Interviewer: The target is a bacterial DUF3764 domain-containing protein.

Target sequence: MTETTVLDFRLSNSFEEYRDHMNAPEQQAMFAQMGVSTFYIGVCKDDPTRATVMFQGPENVLHDVFINPETKPVVEASGHVYDGTVITRWLA

Starting nanobody: EVQLVESGGGVVQPGGSLRLSCVASRIDFSESAMAWYRQTPGNQRDWLATIFVDGRTLYADSVKGRFTVSRDNAKNTVYLQMNSLRPEDTALYYCRDARTGYWGQGTLVTVSS

Designer: All structures and binding outcomes here are computed predictions, and none has been measured.

Interviewer: The first round is Arg99Asn in the nanobody's CDR3, numbering sequentially along each chain. What happens?

Designer: Arg99 rests against target Gln33 and Gly35, sharing a backbone hydrogen bond with Gln33. The variant underperforms the starting design, our template, in silico. It has no reliable pose, but asparagine may be too short to cover that surface.

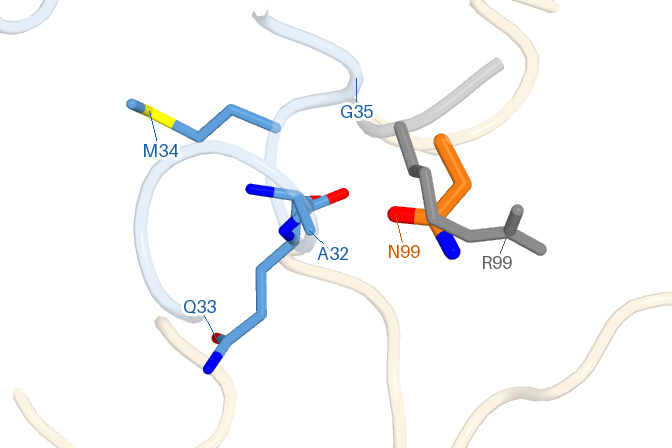
Arg99Asn overlaid on the template's pose, with the old side chain gray, the new one orange and target Ala32 through Gly35 blue. Here and below, any dashes link polar atoms that lie close in one sampled model; the text counts only contacts that most of the models share.

Interviewer: What about Thr57Arg in CDR2 with Arg99His?

Designer: Thr57 grazes target Glu70, and Arg99 has the contacts just described. The pair is predicted to be damaging. No dependable pose emerges, and neither mutation can be blamed alone.

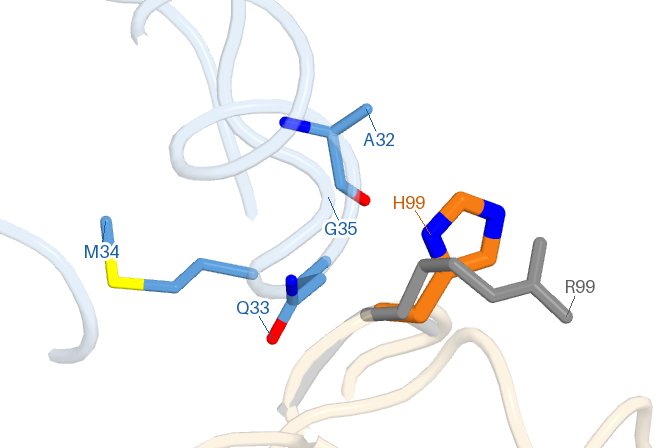
Arg99His beside target Ala32, Gln33, Met34 and Gly35.

Interviewer: And Gly101Met in CDR3?

Designer: Gly101 only brushes target Pro58. Methionine underperforms in silico, leaving the binder's placement uncertain. Perhaps this loop position accommodates side chains poorly.

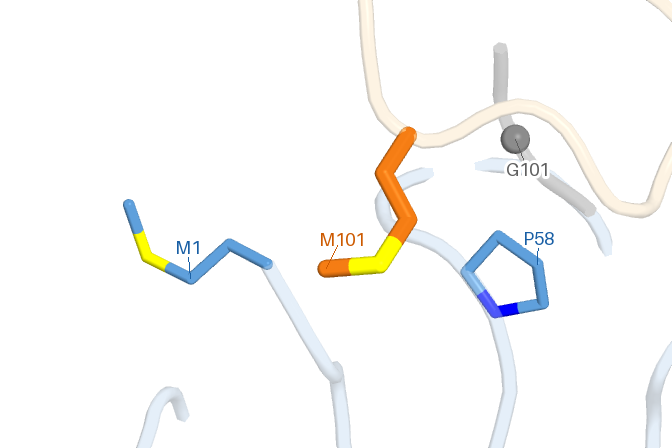
Gly101Met overlaid on the template's pose, near target Met1 and Pro58.

Interviewer: How do Leu58Asn and Ala98Phe fare together?

Designer: Leu58 in CDR2 lies against target Val65, Glu70 and Thr71. Ala98 in CDR3 just reaches a target patch including Met34 and Val61. The combination is predicted to be damaging, with no trustworthy pose to explain why.

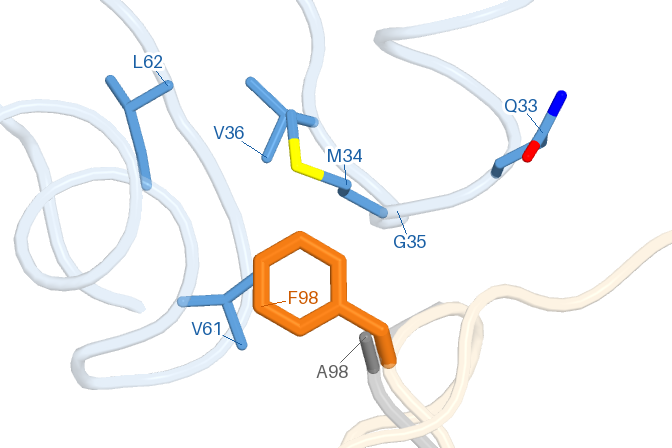
Ala98Phe overlaid on the template's pose, near target Met34, Val61 and Leu62.

Interviewer: What of Ser30Arg in CDR1 with Ala98Tyr?

Designer: Ser30 has no consistent contact, and Ala98 skims that same patch. This variant outperforms the template by a wide margin in silico and replaces it. Tyr98 settles against target Met34 and Val61, while Arg30 finds no steady partner. Elsewhere, Leu58 loses target Thr71, and Arg99 loses target Gly35 and its backbone bond to Gln33. Filling the hydrophobic patch plausibly outweighs those losses, though tyrosine's effect isn't isolated.

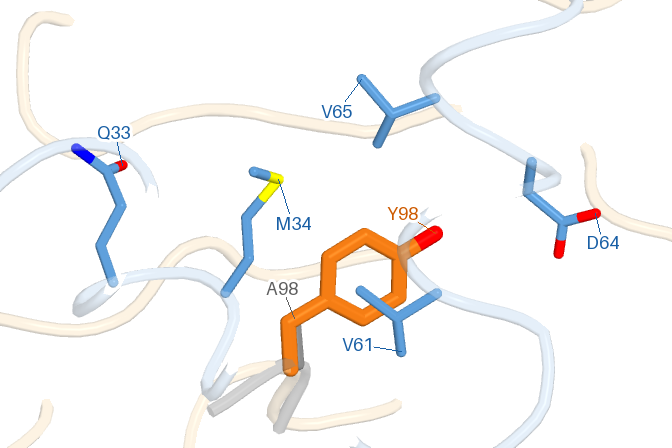
Ala98Tyr among target Gln33, Met34, Val61, Asp64 and Val65.

Interviewer: On that template, what do Phe52Val and Tyr98Leu do?

Designer: Phe52 in CDR2 contacts target Met30, Gln33, Met34 and Val65, and Tyr98 covers target Met34 and Val61. Replacing both is predicted to be severely damaging. The pose is unresolved, but smaller side chains probably leave this largely nonpolar surface poorly covered.

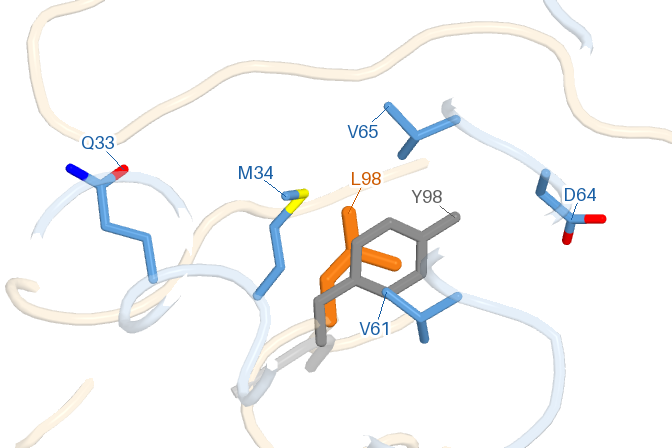
Tyr98Leu near target Met34, Val61 and Val65.

Interviewer: And Ser32His with Arg99Lys?

Designer: Ser32 in CDR1 grazes target Gln33, and Arg99 now only skims target Ala32 through Gly35 and Pro58. The pair strongly outperforms in silico, so both join the template. Lys99 lies along target Ala32, Gln33 and Gly35 and recovers the backbone bond to Gln33, which His32 hardly reaches. That suggests lysine fits better, although either mutation could contribute.

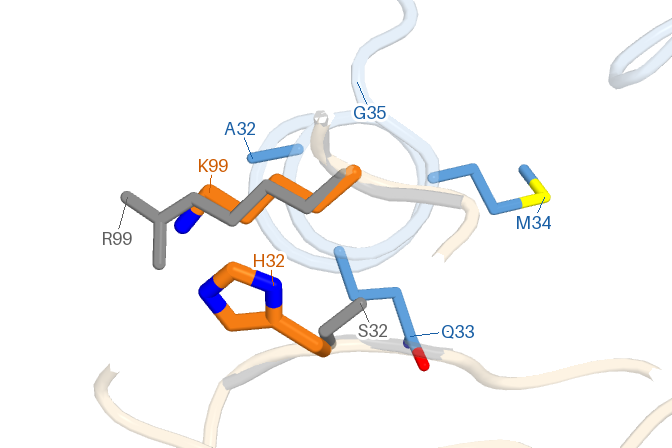
Arg99Lys and Ser32His beside target Ala32 through Gly35.

Interviewer: What happens with Tyr98Leu plus Lys99Arg?

Designer: Tyr98 meets target Met34 and Val61, while Lys99 meets target Ala32, Gln33 and Gly35. In silico, the variant underperforms. Leu98 keeps both partners, and Arg99 keeps the backbone bond but loses Gly35. Leucine's smaller surface or arginine's different fit could be responsible.

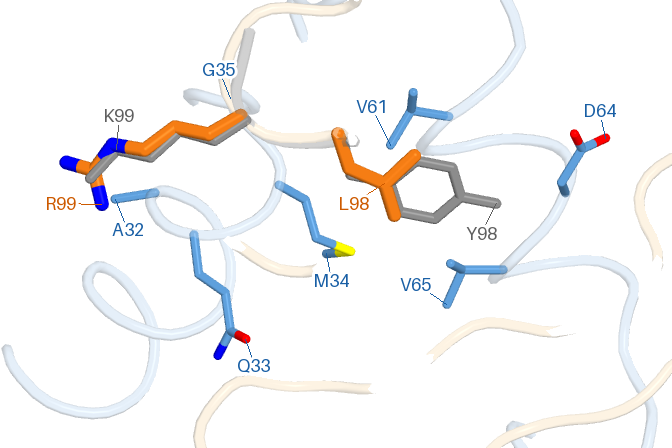
Tyr98Leu and Lys99Arg near target Ala32 through Gly35 and Val61.

Interviewer: How about Arg56Trp in CDR2?

Designer: Arg56 has no stable partner in this template. Tryptophan outperforms it in silico and is carried forward. Trp56 reaches target Val74, so its broad ring likely extends the hydrophobic interface.

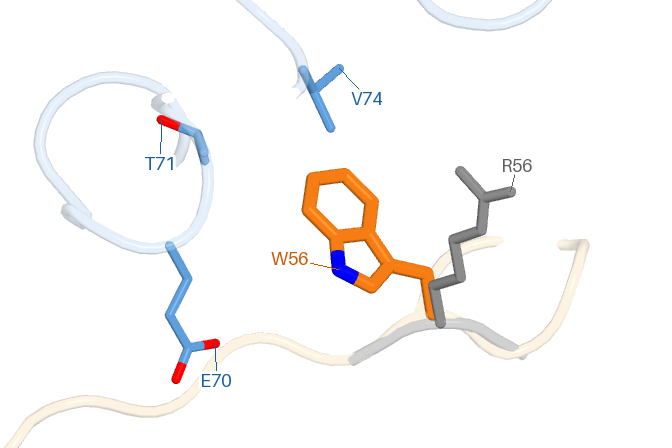
Arg56Trp with target Glu70, Thr71 and Val74.

Interviewer: What comes of Leu58Asn with Tyr98Pro?

Designer: Leu58 now touches target Asn68, Glu70 and Thr71, and Tyr98 still covers target Met34 and Val61. This round is predicted to be very damaging. Asn58 hydrogen-bonds to Thr71, Pro98 keeps tyrosine's partners, and framework Lys64 gains packing against target Glu70. However, Phe52 loses target Val65 and Lys99 loses target Ala32. Proline may distort CDR3, while asparagine gives up nonpolar surface.

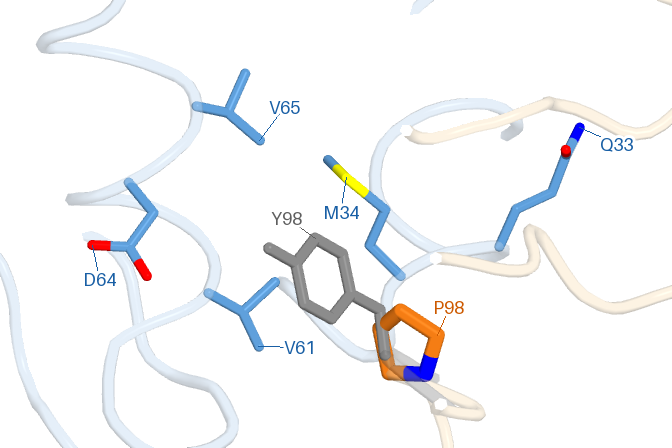
Tyr98Pro near target Met34, Val61 and Val65.

Interviewer: And Phe52Arg alone?

Designer: Phe52 spans target Met30, Gln33, Met34 and Val65. Arginine falls far short of it in silico. It retains only Met30 and Gln33, and Leu58 loses target Thr71. A charged group seems a poor substitute for a ring among methionines and valine.

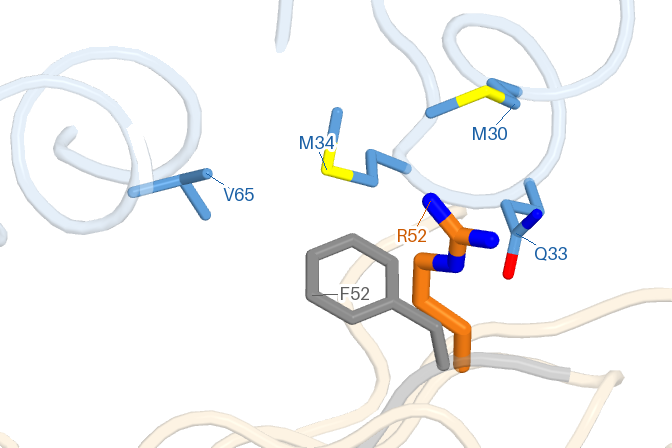
Phe52Arg among target Met30, Gln33, Met34 and Val65.

Interviewer: In CDR1, what about His32Leu with Ala33Thr?

Designer: His32 brushes target Gln33, while the binder's Ala33 nestles against that glutamine, bonded backbone to backbone. The pair is predicted to be highly damaging. Leu32 stays peripheral, and Thr33 keeps the bond but shifts its packing to target Met34. Phe52 loses target Met30 and Gln33, and Val53 loses its backbone bond to Gln33. Branched threonine may crowd its neighbours.

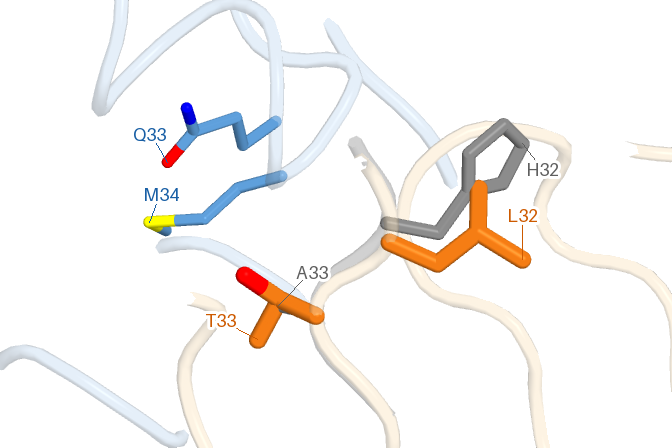
Ala33Thr and His32Leu beside target Gln33 and Met34.

Interviewer: What does Leu58His do?

Designer: Leu58 sits against target Asn68, Glu70 and Thr71. Histidine underperforms in silico. It keeps Glu70 and Thr71 but not Asn68, suggesting that a flat, polar ring fits here less well than leucine.

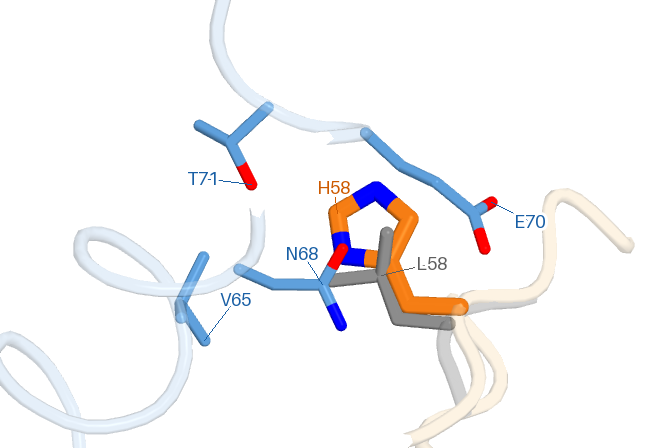
Leu58His with target Val65, Asn68, Glu70 and Thr71.

Interviewer: And Glu31Tyr in CDR1?

Designer: Glu31 scarcely reaches target Gln33. The mutation is predicted to be tolerated without benefit, so the template stands. Tyr31 is equally marginal, while Lys99 trades packing against target Ala32 for a hydrogen bond to its backbone. Position 31 probably lies too far out to matter much.

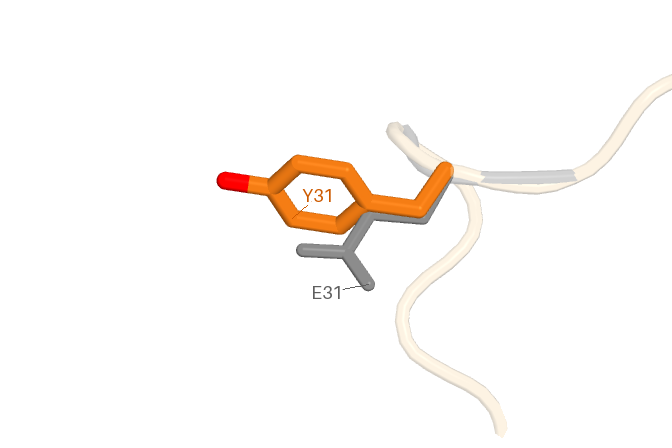
Glu31Tyr, with no target residue close enough to draw.

Interviewer: How does Ala33Leu fare?

Designer: Ala33 has its close contact and backbone bond with target Gln33. Leucine underperforms badly in silico. It preserves both and adds target Met34, but Phe52 loses target Gln33, Met34 and Val65. As with threonine, extra bulk appears to displace that ring.

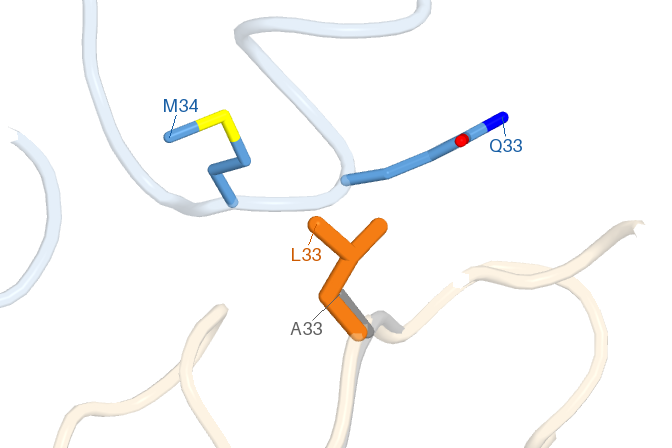
Ala33Leu beside target Gln33 and Met34.

Interviewer: What about Val53Ile in CDR2?

Designer: Val53 touches target Gln33 and hydrogen-bonds to it through the binder's backbone. Isoleucine comes out about level in silico and isn't kept. Both interactions persist, so the added carbon apparently offers little.

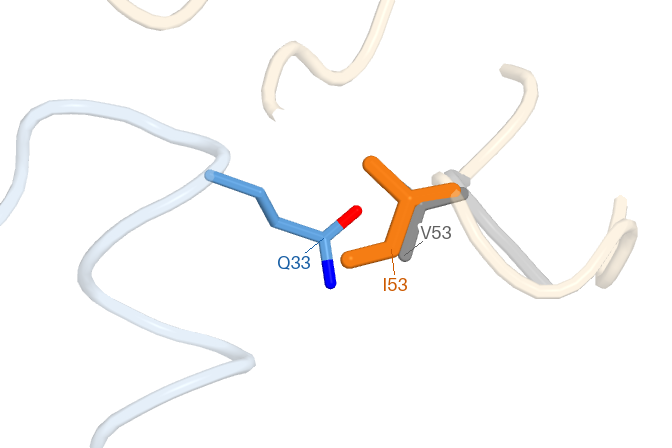
Val53Ile next to target Gln33.

Interviewer: And Val53Thr?

Designer: Starting from the same valine contacts with target Gln33, this is predicted to be tolerated, with no real change, and valine stays. Thr53 retains both interactions and adds a hydrogen bond to Gln33, which may merely repay the cost of taking its hydroxyl out of water.

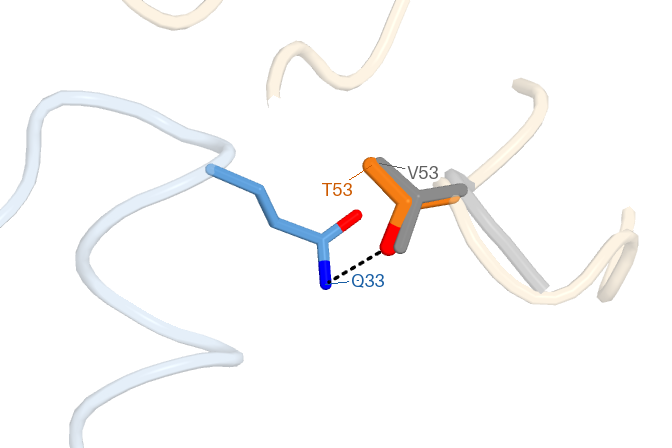
Val53Thr next to target Gln33.

Interviewer: What happens with Gly101Ala?

Designer: Gly101 makes glancing contact with target Pro58. Alanine is predicted to be damaging. It actually sits more firmly against Pro58, so the contacts don't explain the result. Since methionine also underperforms, the loop may need glycine's backbone freedom.

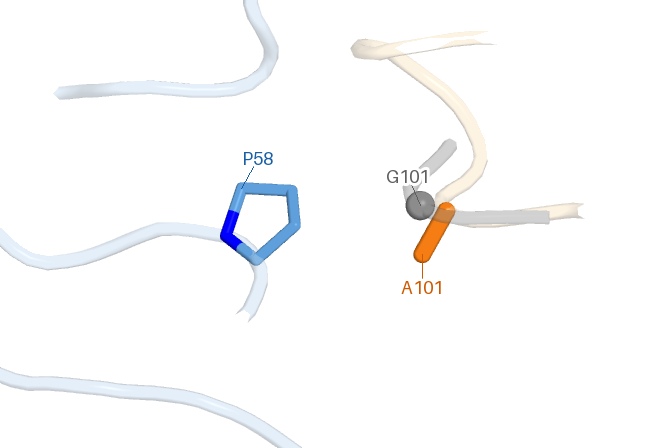
Gly101Ala beside target Pro58.

Interviewer: And Tyr59Phe with Arg96Glu?

Designer: The backbone of Tyr59 in CDR2 hydrogen-bonds to target Asn68, and Arg96 in CDR3 bonds to the backbone of target Glu59. The variant greatly underperforms in silico. Both bonds vanish, leaving Phe59 grazing target Asn68 and Glu70, and Glu96 grazing target Val61. Glutamate cannot replace arginine as a hydrogen-bond donor and may be repelled by nearby acidic residues, but the two mutations' effects aren't separated.

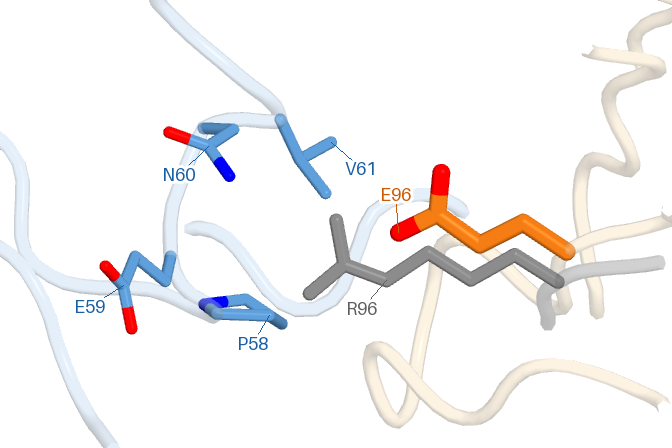
Arg96Glu near target Pro58, Glu59, Asn60 and Val61.

Interviewer: Which design comes out best overall?

Designer: The template carrying Ser30Arg, Ser32His, Arg56Trp, Ala98Tyr and Arg99Lys. It far outperforms the starting nanobody in silico, and its interface is confidently predicted.

Final sequence: EVQLVESGGGVVQPGGSLRLSCVASRIDFREHAMAWYRQTPGNQRDWLATIFVDGWTLYADSVKGRFTVSRDNAKNTVYLQMNSLRPEDTALYYCRDYKTGYWGQGTLVTVSS

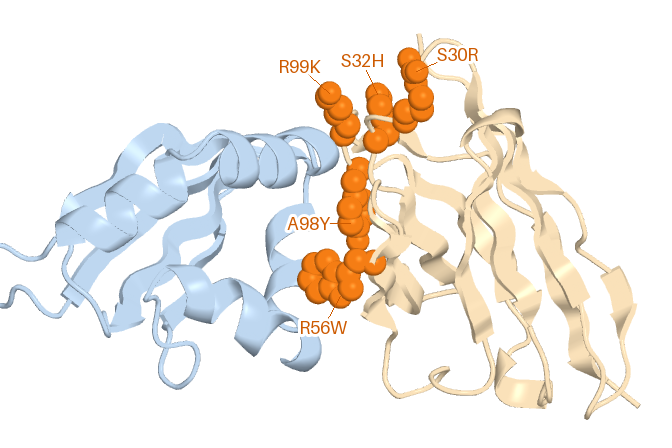
The final complex, with the target pale blue, the binder pale orange and the mutated side chains as orange spheres.

Interviewer: So what does this target want from a binder?

Designer: The predictions favor aromatic rings on the hydrophobic faces of its helices: Phe52 over target Met30, Met34 and Val65, Tyr98 over target Met34 and Val61, and Trp56 against target Val74. They also favor Leu58 against target Asn68, Glu70 and Thr71, and Lys99 along target Ala32, Gln33 and Gly35, though the gains with Tyr98 and Lys99 come from paired mutations.

Polar contacts surround that core. The binder's backbone bonds to target Gln33 at positions 33 and 53, and to target Asn68 at position 59. Arg96 bonds to target Glu59's backbone. In the framework, Tyr37 and Trp47 meet target Asp64, and Lys64 forms a salt bridge with target Glu70.

In the models, binder position 31 accepts tyrosine, and 53 accepts isoleucine or threonine. The predictions argue against enlarging Ala33 or Gly101, or placing arginine at 52 or polar residues at 58. Less directly, they disfavor removing the ring at 98 or reversing the charge at 96. An added contact is predicted to be no bargain when it costs Phe52 its own.